# Reading mutations in a minibinder against DNA polymerase III

The starting design is a 63-residue minibinder that lays its second helix against a polC-type DNA polymerase III sequence from Bifidobacterium. All structures and binding outcomes here are computed, and none is measured.

Starting binder: NLSPADKKRWKQLAAERAALQKKYAKLLKAHAADPGSKKIAKQAQNTKWMIEIPAYLMFEILQ

Target: MLPDGTLPDDYVVLDLETTGVSWYRDTIIEFGAVKVVDRKPVDTYQQLVNPMRNLNPFITQLTGITPDMLEPAPTLDTVLPDFLRWCGDDAMIGHNIMQFDIKFIDLAAQRILHHAVPNRIIDTLQMSRSMYPQYNRHRLVDLIQRFDIADVEEHRALSDAEQTQMCFEYMRDEQRRRDC

Predicted complex (target, then binder):
């Protein structure tokens, strides 16, 4: 668990929807993010991405994102630079971001921008495992229920990013309480 | 750190994924021998899509 003084007050929380779970084989179909300044949400980002391939119906069932929604959307080559510019230099926070989201983003950034993403990465899954070792499962849905944040239908990237931001702040406040 | 139940479920899902991958490989061979068959092409695409279900469930276990 990181000391409280190392957690950022300015940050971006992000979540992706993808064509599947394999960063080396699948691609991004939605960006969702919340920009936070002085620990308060100040802006949101949401953008669908045309993957230029057929979408597995299981992904539509899981996310509610349909091929008709993706067809008119811009491609990743257009969206990724815009998204990273919107993020700026802020720390990027996400649930399982270290093993999932950042791998998709880094691969895309290497292809499109010819460099990896330099932003600091903070993973709420790792944070939850450190703070609550008594639990076996630390999915986002587990956290929002445990923290009494919501039992909201979750099928889109921005909604998940908003919930992750609330989980991050809940855990920051809990860590401060434990340290007192 | 997987619980005993999660390790058992992981092994089951891995076996299911492997069986679908083997079925897909056979369909690819059949399609190569009969490239005009819409039936074989559809079966291969559906099998390729089915592989992602146990893959997703395995990914979810790691959270």
């Amino acid at each position: 668990m990181l000391p409280d003084g190392t957690l950022p007050d300015d940050y971006v929380v992000l979540d992706l929807e993808t064509t599947g779970v394999s960063w080396y084989r699948d691609t991004i179909i939605e960006f969702g993010a919340v920009k936070v300044v002085d620990r308060k949400p100040v802006d949101t980002y949401q953008q669908l991405v045309n993957p230029m391939r057929n979408l597995n119906p299981f992904i539509t069932q899981l996310t509610g994102i349909t091929p008709d929604m993706l067809e008119p959307a811009p491609t990743l080559d257009t969206v990724l630079p815009d998204f990273l510019r919107w993020c700026g230099d802020d720390a990027m926070i996400g649930h399982n971001i270290m093993q999932f989201d950042i791998k998709f983003i880094d691969l895309a950034a290497q292809r499109i921008l010819h460099h990896a993403v330099p932003n600091r990465i903070i993973d709420t899954l790792q944070m939850s495992r450190s703070m609550y070792p008594q639990y076996n499962r630390h999915r986002l849905v587990d956290l929002i229920q445990r923290f009494d944040i919501a039992d909201v239908e979750e099928h889109r990237a921005l909604s998940d990013a908003e919930q992750t931001q609330m989980c991050f702040e809940y855990m920051r406040d809990e860590q401060r309480r434990r340290d007192c | 750190n997987l619980s005993p139940a999660d390790k058992k479920r992981w092994k089951q899902l891995a076996a299911e994924r492997a069986a679908l991958q083997k079925k897909y490989a056979k369909l690819l061979k059949a399609h190569a021998a009969d490239p005009g068959s819409k039936k074989i092409a559809k079966q291969a695409q559906n099998t390729k899509w089915m592989i992602e279900i146990p893959a997703y469930l395995m990914f979810e276990i790691l959270q």

Along that helix, binder Trp49 rests on target Asn56 and Pro57, while Ile53, Tyr56 and Phe59 cover a hydrophobic patch formed by target Val21, Phe58, Leu62 and Phe100. Binder Glu52 and Glu60 form salt bridges with target Arg25 and Arg139, respectively. Each binder mutant is made from, and compared with, the best design so far, called the reference.

## Asp6→Gln, Glu52→Lys and Ala55→Met

Does this trio improve binding, or is it a liability?

Prediction: It is a liability. The mutant has no reliable placement. Lysine turns Glu52's attraction to target Arg25 into possible repulsion, though the other mutations may contribute.

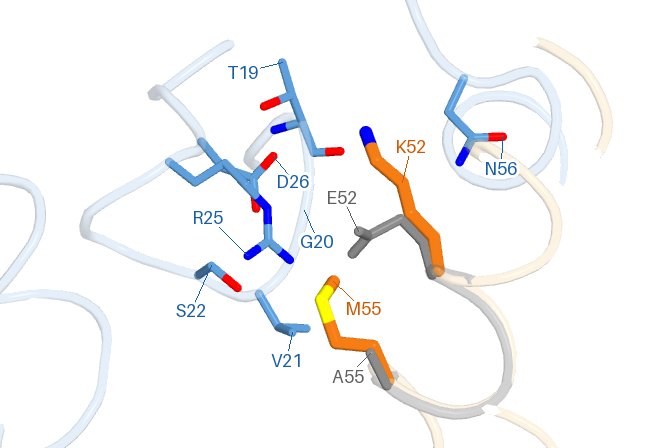
Glu52→Lys and Ala55→Met overlaid on the reference pose near target Val21, Arg25 and Asp26, with old side chains gray, new ones orange and target residues blue. The close-ups each come from a single predicted structure, whose polar contacts are dashed; some don't hold up in repeat predictions, and the text doesn't count them.

## Leu62→Ser

Is Leu62→Ser bad news for binding?

Prediction: Yes, it is bad news. Binder Leu62 has a backbone hydrogen bond to target Arg129. Serine could make that too, so the contact does not explain why the mutant's position becomes uncertain.

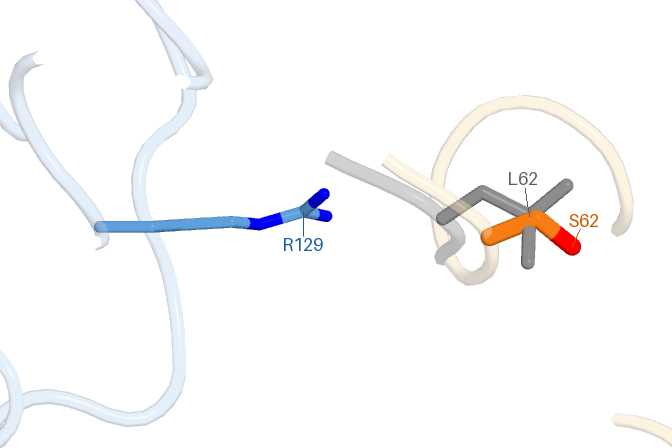
Leu62→Ser overlaid on the reference pose beside target Arg129.

## Gln63→Val

Should Gln63→Val go into affinity maturation?

Prediction: No, it seems to undermine binding. Gln63 lies against target Asn96, Leu125 and Arg139 and shares a backbone hydrogen bond with His138. Valine may be too short to fill this site, though its placement is unresolved.

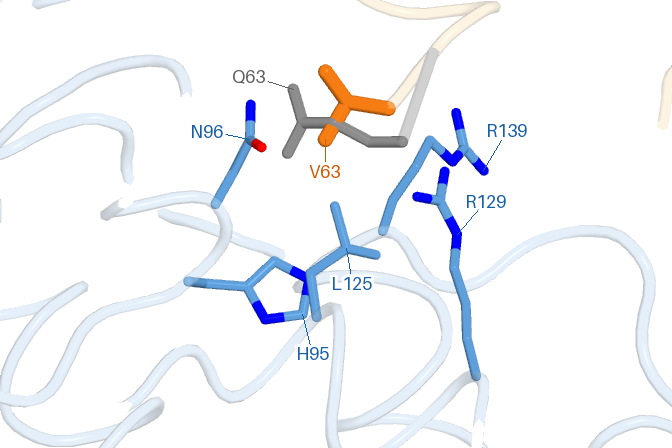
Gln63→Val among target Asn96, Leu125 and Arg139.

## Trp49→Tyr, Glu60→Arg and Ile61→Val

What are these mutations likely to do to binding?

Prediction: Likely diminish it. No dependable complex emerges. Arginine would face a like charge at target Arg139, and tyrosine offers target Pro57 a smaller ring, but neither effect is isolated.

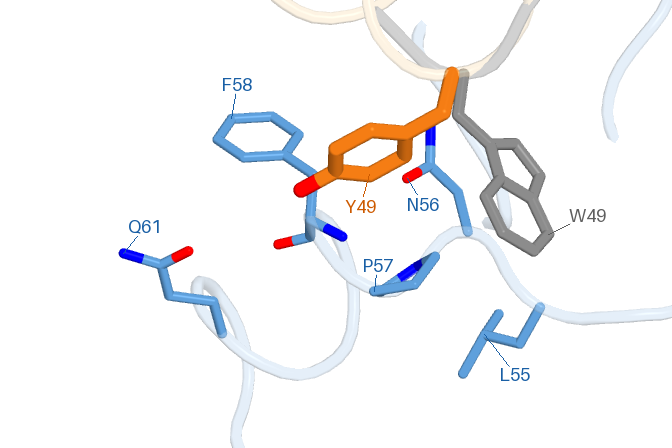
Trp49→Tyr overlaid on the reference pose near target Asn56 and Pro57.

## Glu52→Asn, Glu60→Met and Gln63→Asn

After these mutations, does binding go down?

Prediction: Yes, it goes down. The acids paired with target Arg25 and Arg139 both disappear and the terminal side chain shortens. Any of these could account for the uncertain fit.

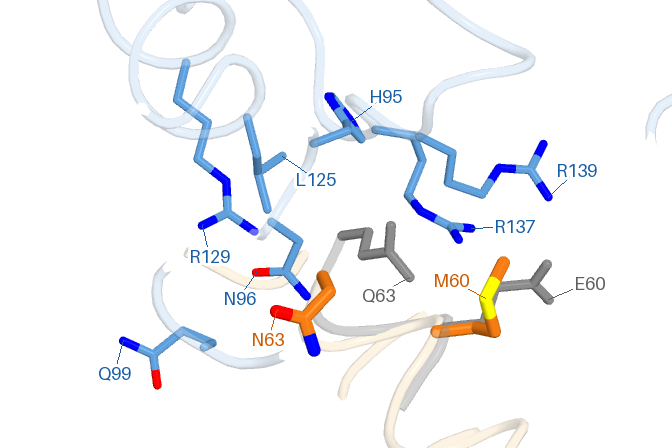
Gln63→Asn and Glu60→Met overlaid on the reference pose near target Asn96 and Arg139.

## Glu60→Trp, Ile61→Val and Leu62→Phe

Does this combination help binding or hurt it?

Prediction: It hurts. Tryptophan cannot keep Glu60's salt bridge to target Arg139, and two new rings may crowd the helix end. Without a trustworthy structure, both explanations remain tentative.

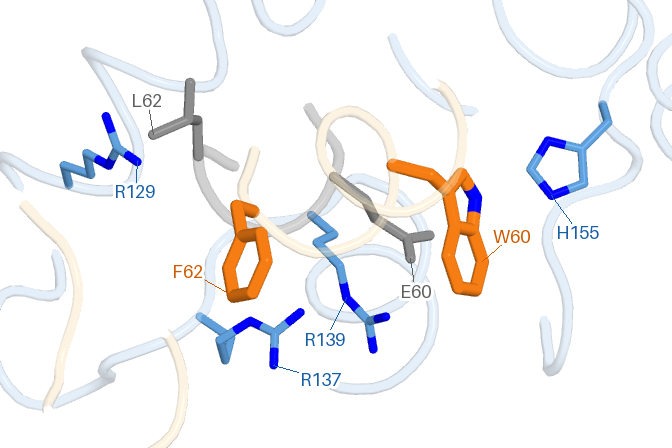
Glu60→Trp and Leu62→Phe near target Arg129, Arg137 and Arg139.

## Lys42→Ala, Met50→Gln and Ala55→Met

Do these mutations spell trouble for binding?

Prediction: Yes, they do. Binder Lys42 and Met50 have no lasting target contact, and Ala55 only grazes target Val21, so the contacts leave the mutant's doubtful fit unexplained.

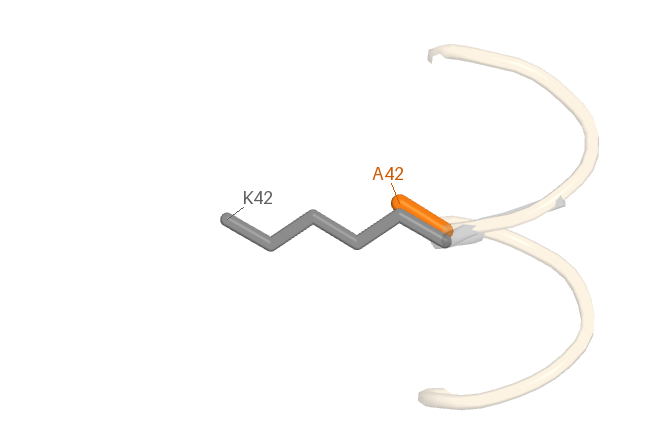
Lys42→Ala overlaid on the reference pose, with no target residue nearby.

## Trp49→Asp, Glu52→Gly and Pro54→Ala

Does this set belong in affinity maturation?

Prediction: No, it seems to weaken binding. The mutant finds no convincing position, perhaps because it lacks both the ring against target Pro57 and the acid paired with target Arg25.

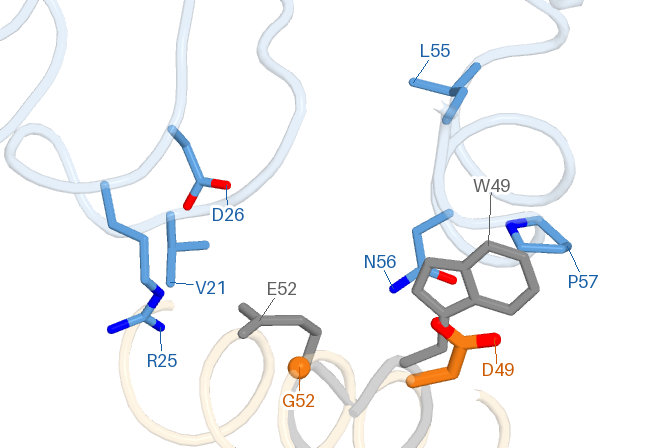
Trp49→Asp and Glu52→Gly overlaid on the reference pose near target Arg25, Asn56 and Pro57.

## Leu57→Phe

What is Leu57→Phe likely to do to binding?

Prediction: Likely enhance it greatly. Leu57 has no steady partner, whereas phenylalanine brushes target Phe58, and binder Trp49 gains packing against target Leu55. The direct contact is light, so the ring may help by settling the whole helix. This mutant becomes the reference.

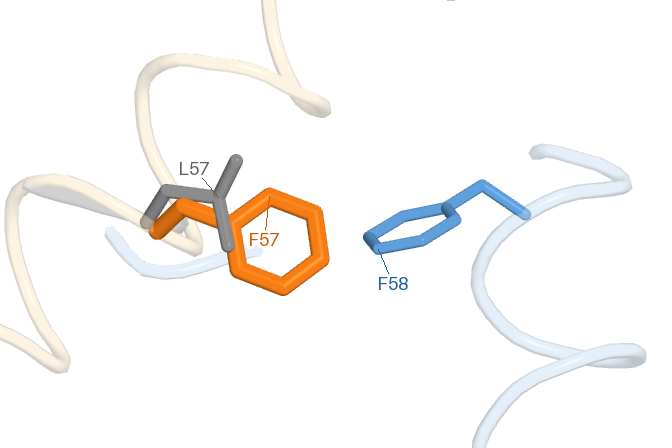
Leu57→Phe beside target Phe58.

## Glu52→Tyr

Does Glu52→Tyr improve binding, or is it a liability?

Prediction: It is a liability. In this reference, Glu52 sits near the like charge of target Asp26. Tyrosine removes that pairing and nestles against target Gly20, Val21, Phe58 and Ile59. These apparently favorable changes do not explain the decline.

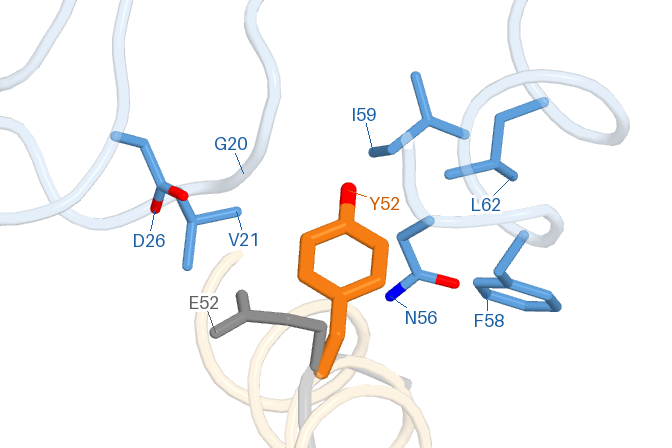
Glu52→Tyr among target Val21, Asp26, Phe58 and Ile59.

## Asp6→Ile

Is Asp6→Ile bad news for binding?

Prediction: Yes, very bad news. Asp6, on the binder's first helix, forms a salt bridge with target Arg137 in this reference. The mutant cannot be placed reliably, possibly because a branched hydrophobic side chain suits this polar spot poorly.

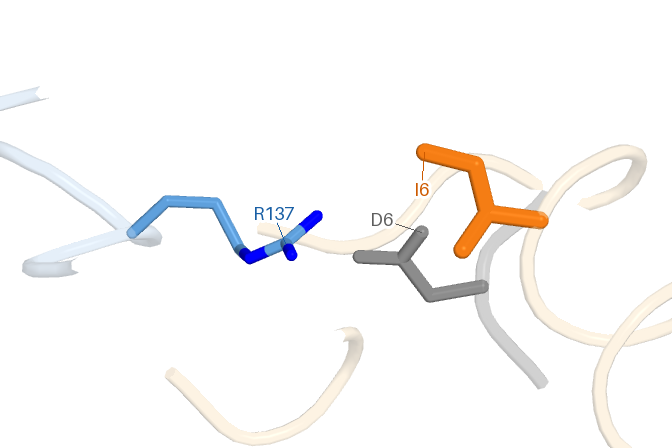
Asp6→Ile overlaid on the reference pose beside target Arg137.

## Tyr56→Glu, Phe57→Trp and Ile61→Phe

Should this trio go into affinity maturation?

Prediction: No, it seems to undermine binding severely. Tyr56 covers target Val21, Phe58 and Leu62, where burying a charge is probably costly. The bulkier residues at binder positions 57 and 61 may also contribute to the unresolved fit.

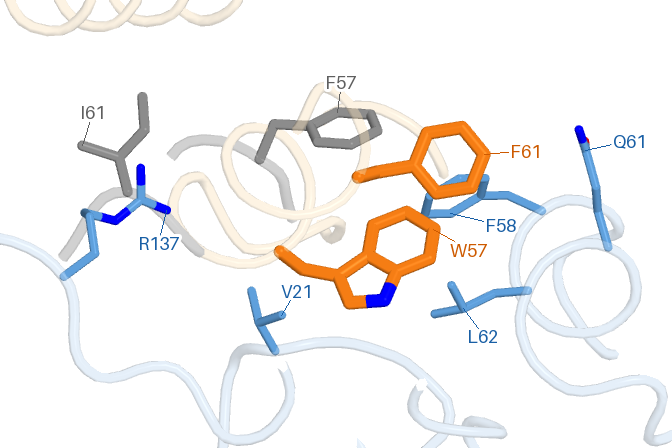
Ile61→Phe and Phe57→Trp overlaid on the reference pose near target Phe58 and Arg137.

## Ala30→Lys, His31→Gln and Ala55→Glu

How is binding likely to respond to these mutations?

Prediction: It likely strengthens greatly. Where Ala55 grazes target Val21, glutamate forms a salt bridge with target Arg25, and binder Glu52 gains a hydrogen bond to target Asn56. Binder positions 30 and 31 have no stable target contact before or after, making Glu55 the plausible but unproven cause. All three mutations enter the reference.

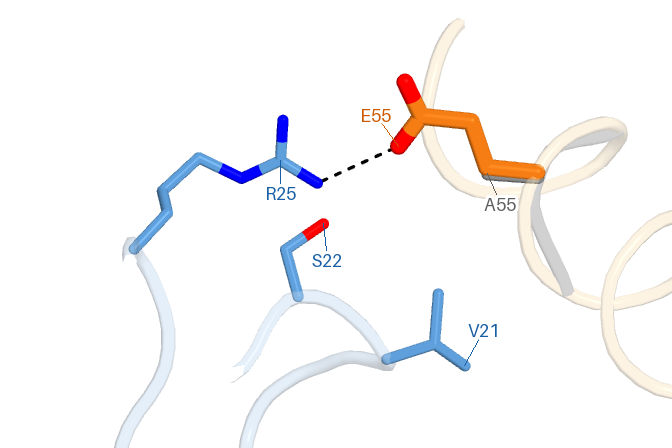
Ala55→Glu near target Val21, Ser22 and Arg25.

## Trp10→Tyr

After Trp10→Tyr, does binding go down?

Prediction: No, it stays about level. Neither ring consistently touches the target from the first helix. The reference keeps Trp10.

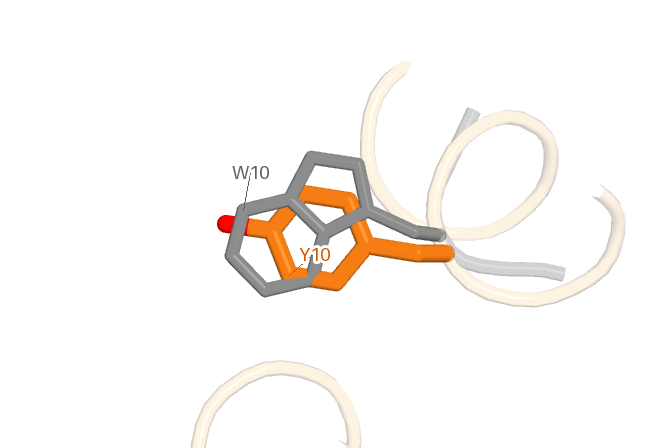
Trp10→Tyr, with no target residue nearby.

## Asn1→Glu, Ile53→Leu and Ile61→Val

Is this combination an asset to binding or a liability?

Prediction: It is a large liability. Binder position 1 loses a faint touch on target Asn136, while position 53 still rests on target Phe58 and position 61 still skims Arg137. Such small contact changes do not explain the drop.

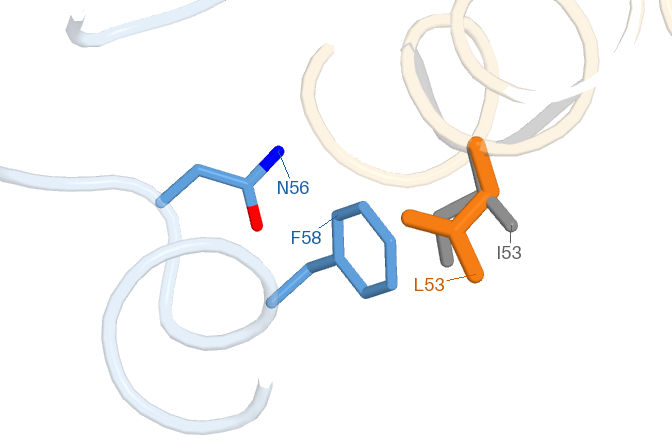
Ile53→Leu near target Asn56 and Phe58.

## Gln31→His

Is Gln31→His bad news for binding?

Prediction: No, neither good nor bad. Neither residue holds a target contact, and restoring histidine suggests that His31→Gln adds little to the earlier gain. The reference keeps Gln31.

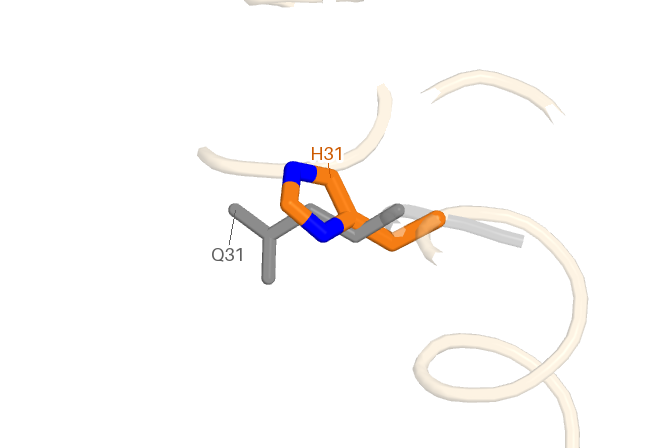
Gln31→His, with no target residue nearby.

## Trp49→Asn

Should Trp49→Asn go into affinity maturation?

Prediction: No, it seems to weaken binding sharply. Tryptophan spreads across target Asn54, Leu55, Asn56 and Pro57. Asparagine keeps the backbone hydrogen bond to Asn56 but packs against that residue alone, suggesting that the broad ring surface matters.

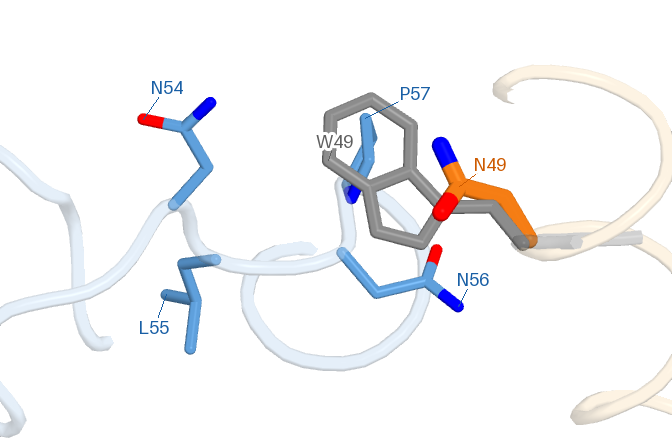
Trp49→Asn beside target Asn54, Leu55, Asn56 and Pro57.

## Asp6→Ser

What is Asp6→Ser likely to do to binding?

Prediction: Likely nothing much. The salt bridge to target Arg137 fades to a light touch, while binder Tyr56 gains packing against target Val21. The bridge thus seems dispensable here, and isoleucine's penalty may reflect its shape, its hydrophobicity or the different reference. Asp6 stays.

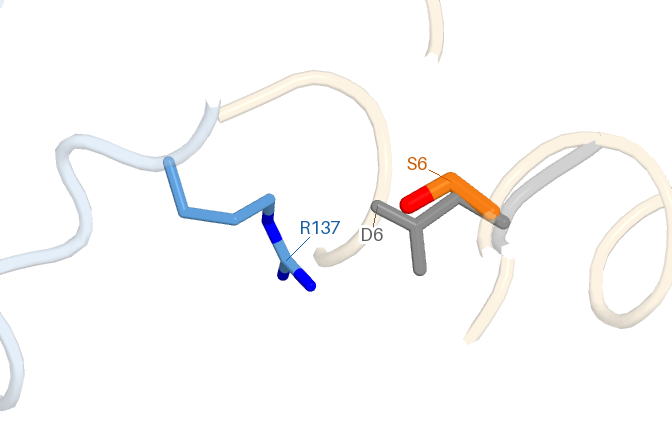
Asp6→Ser beside target Arg137.

## What this target wants from a binder

The best design carries Ala30→Lys, His31→Gln, Ala55→Glu and Leu57→Phe. Its interface is modelled confidently, and it is predicted to bind far better than the start.

Final binder: NLSPADKKRWKQLAAERAALQKKYAKLLKKQAADPGSKKIAKQAQNTKWMIEIPEYFMFEILQ

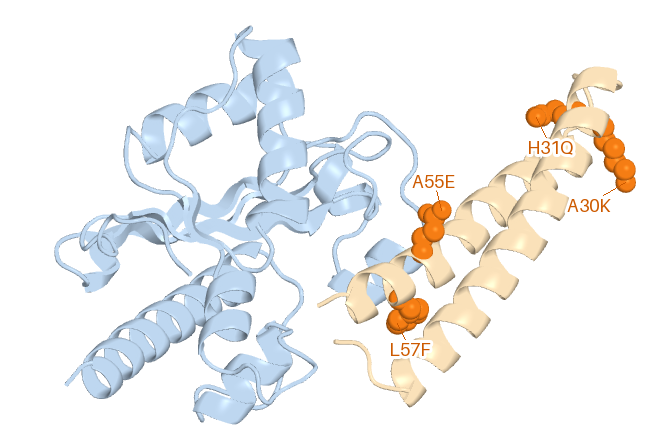
The final complex, with the target pale blue, the binder pale orange and side chains that differ from the start as orange spheres.

The predictions favor a helix with a broad aromatic residue at position 49, against the target stretch from Asn54 to Pro57, followed by a hydrophobic face. Binder Ile53, Tyr56 and Phe57 gather around target Phe58, while Phe59 covers target Val21 and Phe100.

Around that face, they favor acids at binder positions 55 and 60, paired with target Arg25 and Arg139, although both positions change only alongside others. They also favor keeping binder Glu52, which hydrogen-bonds to target Asn56, and Leu62 and Gln63 at the binder's end. Position 6 accepts a small polar residue, and positions 10 and 31 tolerate the swaps tried.

The predictions argue against shrinking binder Trp49 or Gln63, placing isoleucine at position 6 and, less directly, putting charge on the hydrophobic patch or basic residues opposite the target's arginines. As Glu52→Tyr shows, extra contact alone does not ensure better predicted binding.